User: The target is a DUF4251 domain-containing protein from Flavobacteriaceae, and the binder is a 65-residue minibinder. How does the starting design sit on it?

Target sequence: MSFLKKITLLPLALLLFACGANRQPLATQDQIEDLNALVSEGSYRINVNTARPLATGSINRIANSGLLPRGSNVGRINLVDTASYLRVFNDSVAADLPYYGERQMGAPYNQDRAGILFKGVPQKFEVIPNAKTSGYIVNFIINNATESFNVTVRLLPDLSSAINVNSSHRTAIWYNGLVSKYDSVEYP

Starting design: SEEENRQRFDELMQKADELMMKYPDDPELIDLIFQFMNQNDGSVGKEDVKKLEDLVKEIEAAQAQ

A model of the two together, with the target as the first chain:
Amino acid sequence: MSFLKKITLLPLALLLFACGANRQPLATQDQIEDLNALVSEGSYRINVNTARPLATGSINRIANSGLLPRGSNVGRINLVDTASYLRVFNDSVAADLPYYGERQMGAPYNQDRAGILFKGVPQKFEVIPNAKTSGYIVNFIINNATESFNVTVRLLPDLSSAINVNSSHRTAIWYNGLVSKYDSVEYP
Amino acid sequence: SEEENRQRFDELMQKADELMMKYPDDPELIDLIFQFMNQNDGSVGKEDVKKLEDLVKEIEAAQAQ
């Protein structure tokens, strides 16, 4: 039995472990602490810049007619000029988000606004840290007069944010944005 | 075809949404789905469908244990 074979196998195994173990968090400690404080205070606003609908016949027709905002495609819609947002403040949530997609189920006679609009005290509001990313998942359910929304929000230490909205009346939609501290004096 | 890829992708995304709603206390599951969506530029090819299919199968297999 050759010692050379055993020695050769050891360096190869070490290289494999080093490659797999060399993932580092991208966030700085300051970013992590700042996000922790923002989430703990429970007062923040996501300025939404992108919508990501499920691709449907209605989205394809809008894209083919040239009605999508500049810089958009059927799977990624630019919202920079729309003032779209989701806000958490005290025990309340609010959102005004444009909607792209198809309605599901027989919705009531359409008094719906074009977008996803809610404001009030949510049900089942949960904040769940993710140790792998040093970020947070925020879940809640909120109703307006005609519709129920199940909302999931992802917050990361670089302040990048994402939102998934599932509705009793619509196909699901995703949004991207940036989170910042909310000042109710500046944004009444 | 592109239409077939898009239809399959939408079916898989609906499964992903259902998984997130079924396991709302599983931040790693939810984060994996969000990471996939953040990487997608809005186009859908065969590789995108395959990646999403593998992700959904992996999540379903992990939850069946």

Expert: The binder lays two helices across the target's strands and neighboring loops. Every structure and outcome here is a computational prediction, with no assay behind it.

On binder helix 1, R6 and D10 meet target A55, D17 hydrogen-bonds to target N164, and M13 and M20 rest against target W174. On helix 2, I33, F34 and M37 also meet W174, P27 and I30 cover target I128 and I137, and D31 forms a salt bridge with target R154. In the following loop, the backbones of binder N40 and D41 hydrogen-bond to target R52 and N73.

Each step is compared with the parent sequence, the best design up to that point.

User: What does D41S+G42K do?

Expert: The modelled interaction gets much weaker. In the loop after helix 2, binder D41 bonds to target N73, while G42 skims target R52, N73, G75 and R76. The variant has no reliable placement. A lysine might crowd the loop or be repelled by the arginines, but the two changes cannot be separated.

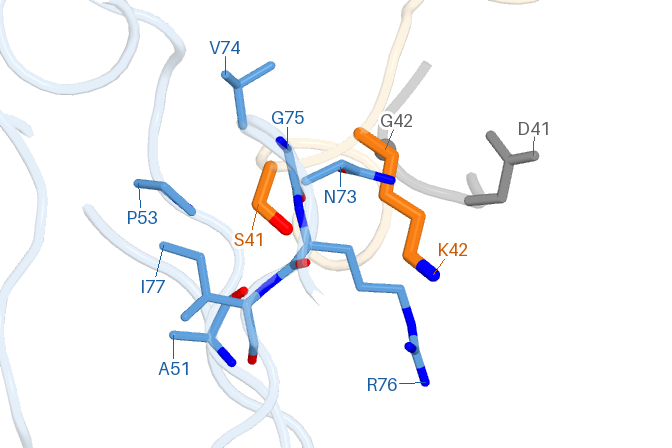
D41S+G42K overlaid on the parent pose near target N73, G75 and R76, with old side chains gray, new ones orange and target residues blue. These views use one predicted model apiece and draw its polar contacts as dashes; the discussion ignores those that don't recur across predictions.

User: And D25Y+F34S?

Expert: That pair is computed to be strongly unfavorable, with no dependable pose. Binder loop residue D25 sits near the like-charged target E126, while F34 spreads over target T152, R154, A162, I163, N164 and W174. Losing that ring plausibly outweighs any relief of repulsion, though neither change is tested alone.

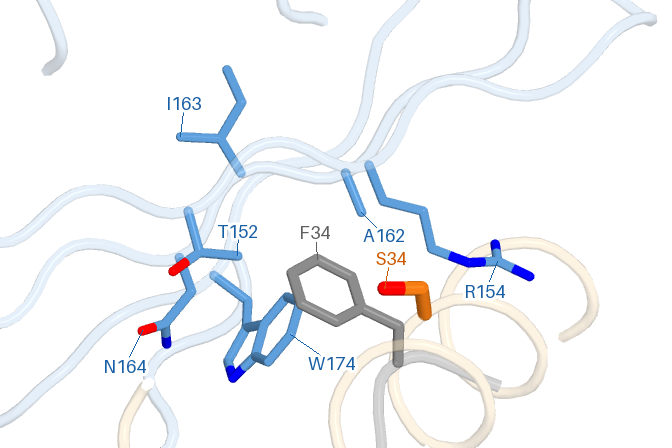
F34S among target T152, R154, A162, I163, N164 and W174.

User: How about E28S+D31N on helix 2?

Expert: The modelled interaction weakens sharply. Binder E28 only grazes target N130, but D31 pairs with target R154, and neutral asparagine cannot keep that salt bridge. Either change could be why no trustworthy pose emerges.

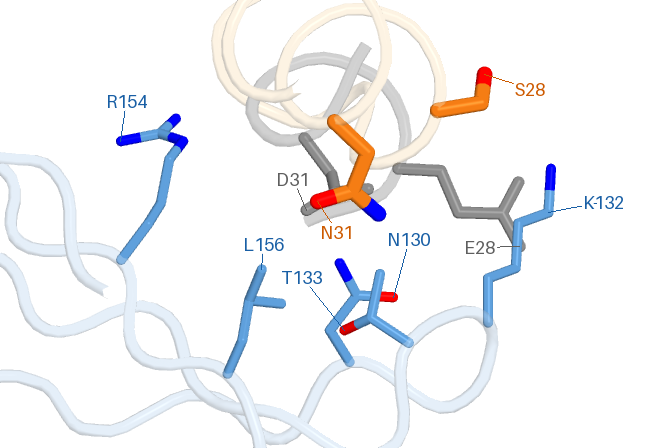
E28S+D31N near target N130, K132 and R154.

User: What happens with D41Y+G42S?

Expert: It is computed to be highly unfavorable, and the binder's placement becomes uncertain. D41 bonds to target N73 through its backbone, so the loop's shape may matter, and both changes add bulk there.

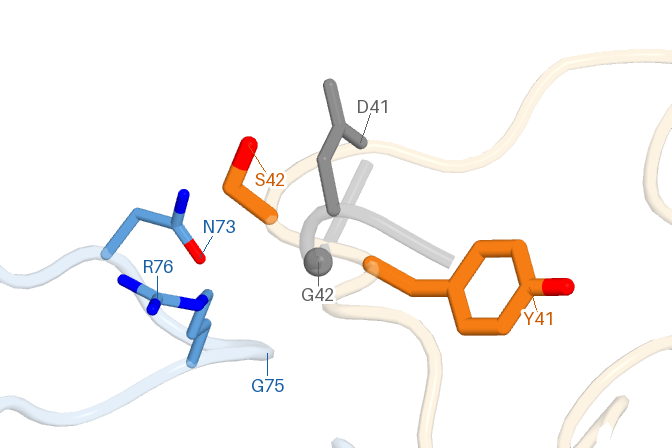
D41Y+G42S laid onto the parent pose beside target N73, G75 and R76.

User: What about E28Q alone?

Expert: The modelled interaction becomes far weaker, with no reliable pose. Glutamine keeps roughly the size of binder E28 but removes its charge. That charge may matter, although the faint contact with target N130 does not explain so large an effect.

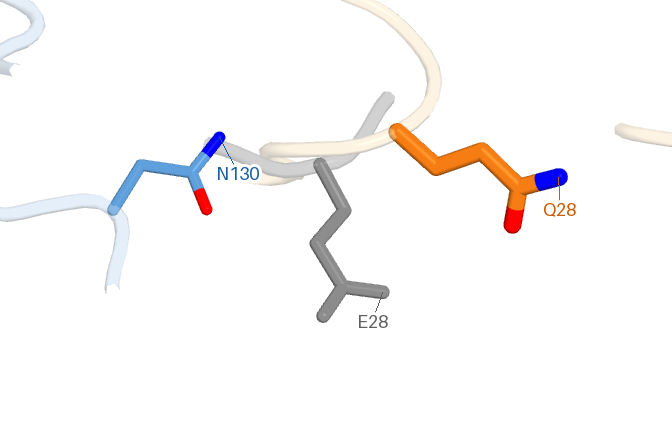
E28Q superimposed on the parent pose next to target N130.

User: How does F34M+D41G fare?

Expert: It is computed to be very unfavorable, leaving the pose unresolved. Methionine is hydrophobic but lacks the flat ring that binder F34 sets between target T152 and W174. Glycine may also loosen the loop that meets target N73, so the cause remains open.

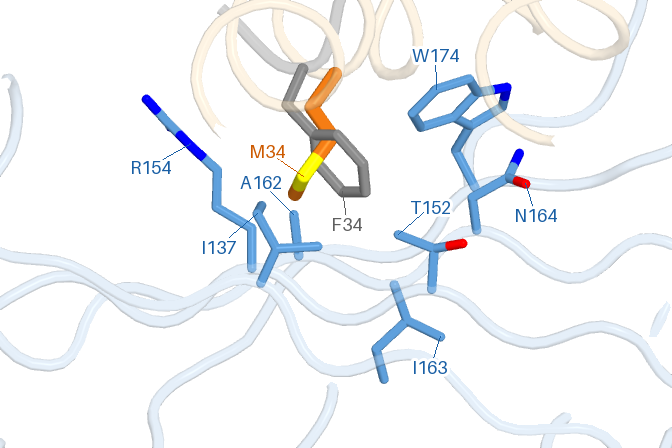
F34M on the parent pose, near target T152, R154, N164 and W174.

User: And D17E+N40Q?

Expert: Here the modelled interaction gets much weaker. Binder D17 bonds to target N164 and lies against N166, while the N40 backbone bonds to target R52. Each change lengthens a side chain by one carbon, which could upset a close fit, but there is no dependable pose to check.

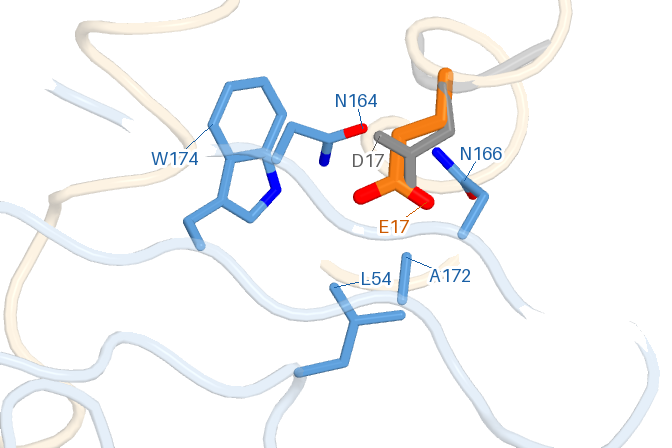
D17E overlaid on the parent pose beside target N164, N166 and W174.

User: What does G42Y do by itself?

Expert: It is computed to be strongly unfavorable, and no clear placement survives. Binder G42 passes close to the target's loop at N73, G75 and R76, where a tyrosine ring may not fit.

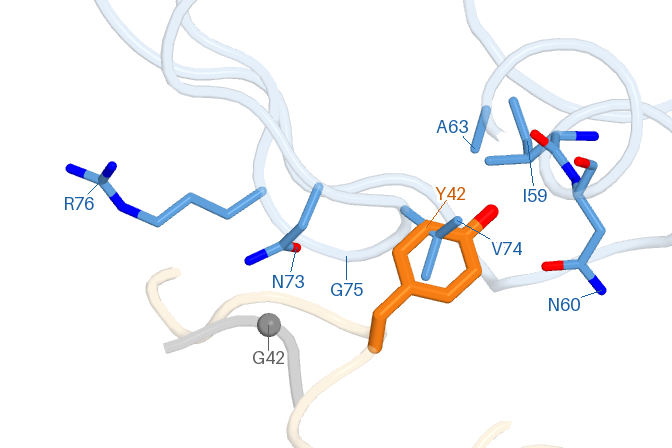
G42Y laid onto the parent pose by target N73, V74, G75 and R76.

User: And G42A?

Expert: The modelled interaction again weakens greatly, with no reliable pose. Since even a methyl group has this effect, the binder probably needs glycine here, either for a close approach to target G75 and R76 or for a backbone turn that other residues resist.

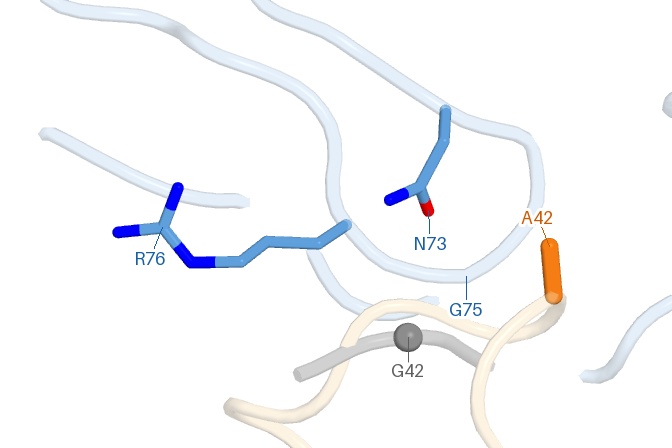
G42A on the parent pose near target N73, G75 and R76.

User: What comes of P27A?

Expert: This change is computed to be highly unfavorable, and the pose is uncertain. At the start of binder helix 2, the P27 ring rests on target I128. Alanine may offer too little hydrophobic surface to cover it.

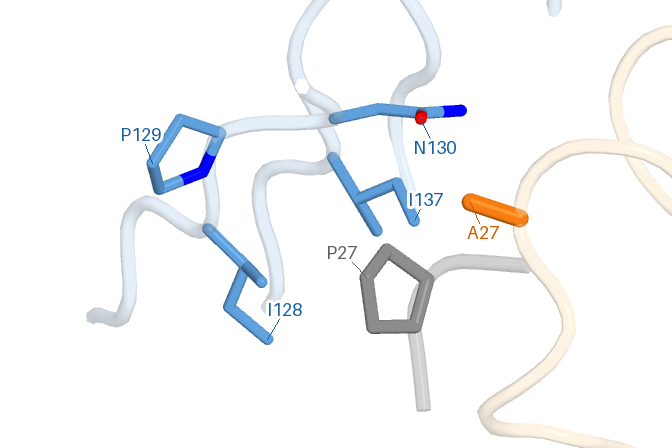
P27A beside target I128, P129, N130 and I137.

User: How about D17E+I30V?

Expert: The modelled interaction is far weaker, with no trustworthy placement. Glutamate lengthens the binder side chain facing target N164, and valine shortens the one on target I137. Both steps containing D17E fare badly, which casts suspicion on it without isolating it.

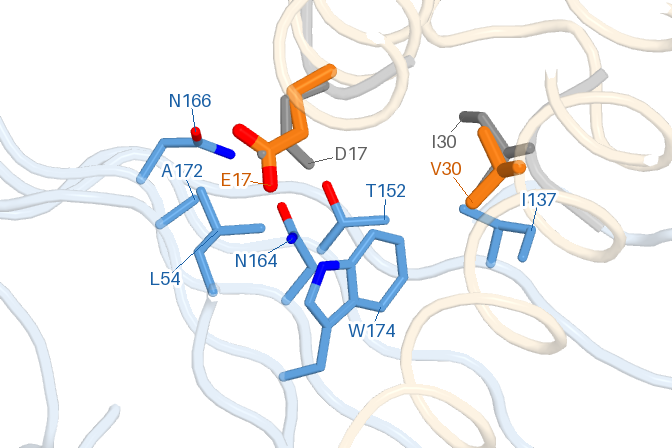
D17E+I30V overlaid on the parent pose near target I137, T152, N164 and N166.

User: What about D17V+Q35I?

Expert: The pair is computed to be very unfavorable. The binder adopts a different pose, in which V17 only brushes target R52 and W174. Binder Q35 skims target R154 in the parent sequence, whereas I35 makes no lasting contact. Valine cannot replace the side-chain hydrogen bond to target N164, which may contribute.

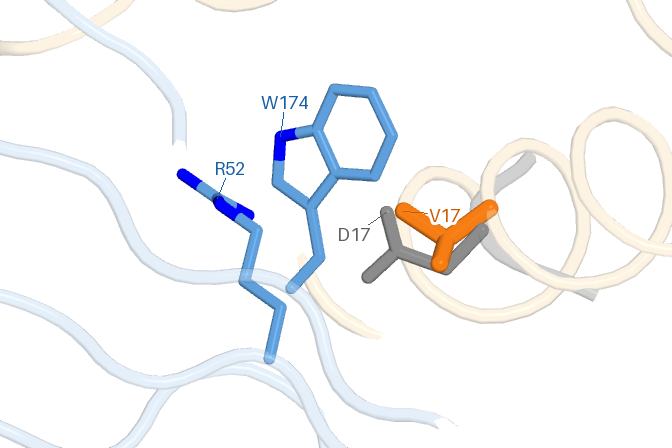
D17V near target R52 and W174, with the old binder laid onto the new pose.

User: And D17S?

Expert: The modelled interaction gets stronger. Where binder D17 bonds to target N164, S17 bonds to N166 through both side chain and backbone, and rests against W174. Binder Q14 gains contact with target L54 and a hydrogen bond to the A172 backbone, although M37 and N40 lose their bonds to target R52.

A small, neutral hydroxyl seems to suit this spot, perhaps letting helix 1 settle closer. That would also fit the results with longer glutamate and nonpolar valine. D17S joins the parent sequence.

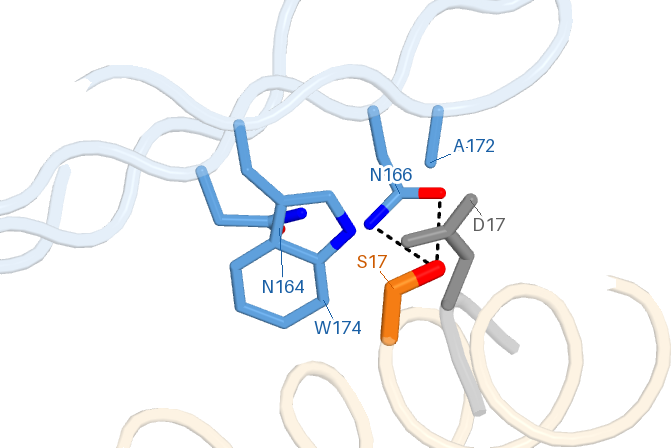
D17S among target N164, N166, A172 and W174.

User: What does L55A do?

Expert: The modelled interaction is essentially unchanged. Binder position 55 lies on helix 3 and makes no consistent target contact as either residue. Binder M20 picks up target T152, to no clear benefit, and the change is not kept.

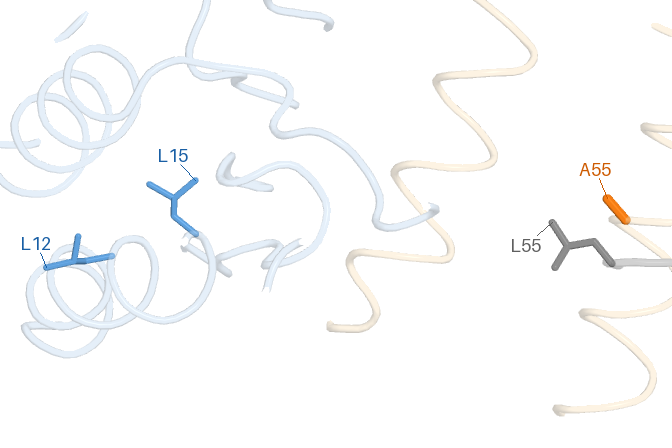
L55A with target L12 and L15.

User: How does I33L fare?

Expert: It is computed to be about neutral. Binder I33 rests on target W174, which leucine only grazes, and S17 loses its contact with that ring. Meanwhile, binder R6 bonds to the target P53 backbone, S17 bonds to N164, and M20 reaches T152. Gains and losses may cancel, and the parent sequence keeps I33.

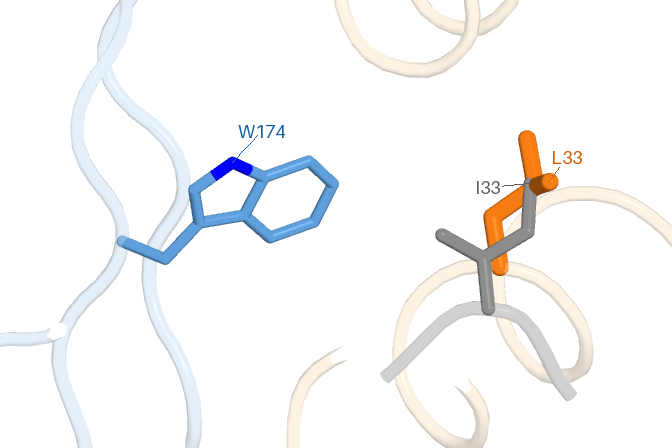
I33L next to target W174.

User: And D10N+P27V?

Expert: Together they are computed to be favorable. On helix 1, binder N10 keeps the hydrogen bond to the target A55 backbone and the contact with L54, though it no longer presses against A55. V27 covers target I128, N130 and I137 as proline does in the parent sequence, without the backbone bond to N130. Elsewhere, binder M13 replaces Q14 against target L54, S17 bonds to N164, and M20 meets T152.

Valine may supply hydrophobic bulk that alanine lacks, and neutral asparagine may sit more easily beside a leucine. Neither can take the credit alone, and both are carried forward.

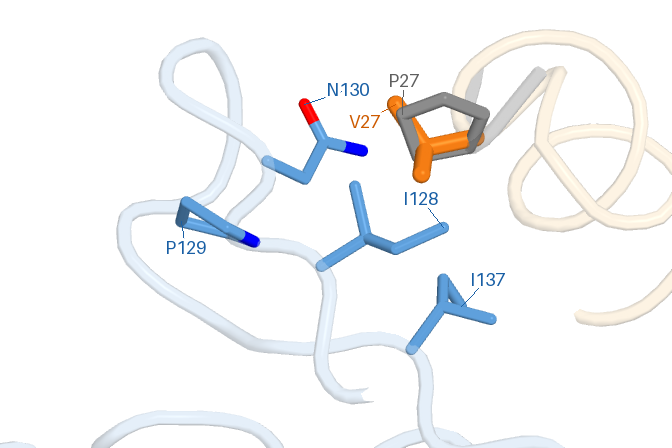
P27V beside target I128, P129, N130 and I137.

User: What happens with Q39E?

Expert: The modelled interaction stays about the same. Neither residue holds a target contact at this end of binder helix 2, so the added charge has no obvious partner. Binder R6 shifts from target A55 to V74, and N38 loses its bond to target N176. The change is not kept.

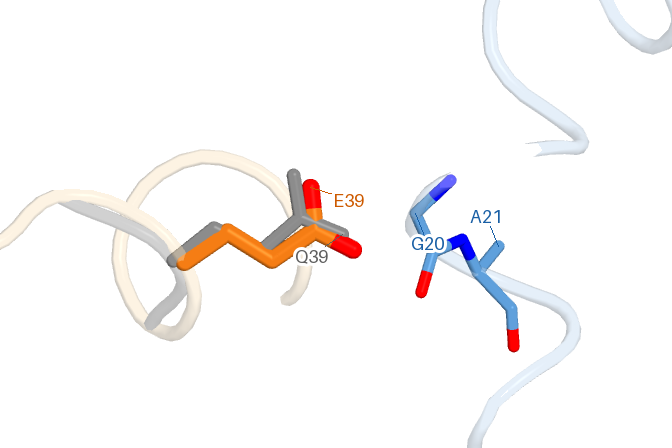
Q39E with target G20 and A21, the old binder laid onto the new pose.

User: How about M21K+N38F?

Expert: The pair is computed to make little difference. Binder K21 keeps methionine's contact with target N150 but loses N166. F38 gives up the hydrogen bond to target N176 and just brushes R154. New bonds from binder E18 to target N166 and from N40 to target R52 may compensate. The parent sequence stays as it is.

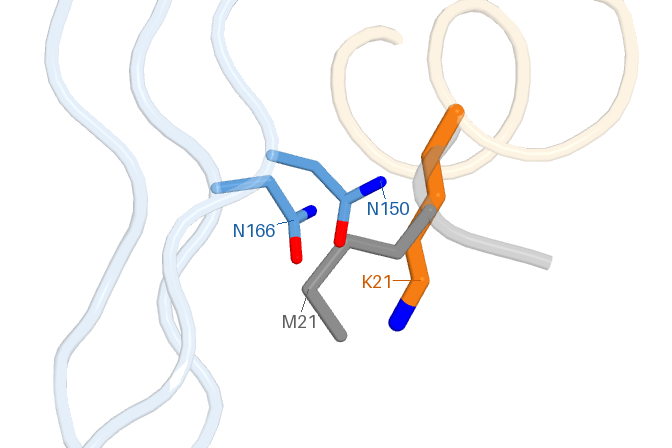
M21K beside target N150 and N166.

User: Which design is best overall?

Expert: It is the one carrying D10N+D17S+P27V. Its modelled interaction is much stronger than the starting design's, and its interface is predicted with confidence.

Final design: SEEENRQRFNELMQKASELMMKYPDDVELIDLIFQFMNQNDGSVGKEDVKKLEDLVKEIEAAQAQ

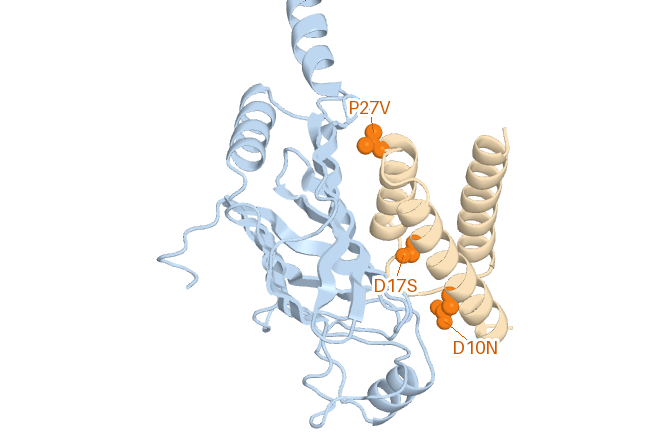
The whole final complex, with the target pale blue, the binder pale orange and side chains that differ from the start as orange spheres.

User: What does this target want from a binder?

Expert: The predictions favor a hydrophobic center around target W174 and T152, supplied by binder M13, A16, M20, I30, I33, F34 and M37. F34 has the broadest contact, though it is never changed alone. Beside this center, they favor a small hydroxyl at binder position 17 for target N164 and N166. Valine or proline at position 27 covers target I128 and I137, and asparagine at position 10 bonds to the target A55 backbone.

At the edge, the predictions favor keeping binder E28 and D31 acidic, since they form salt bridges with target K132 and R154 in the final model. They also favor glycine at position 42, in the loop that meets target R52 and N73.

The clearest things to avoid are a side chain at 42, alanine at 27 and glutamine at 28. Paired changes also argue, less firmly, against replacing F34 or D41, or putting glutamate or valine at 17. Binder positions 21, 33, 38, 39 and 55 tolerate the changes tried, with no clear predicted gain.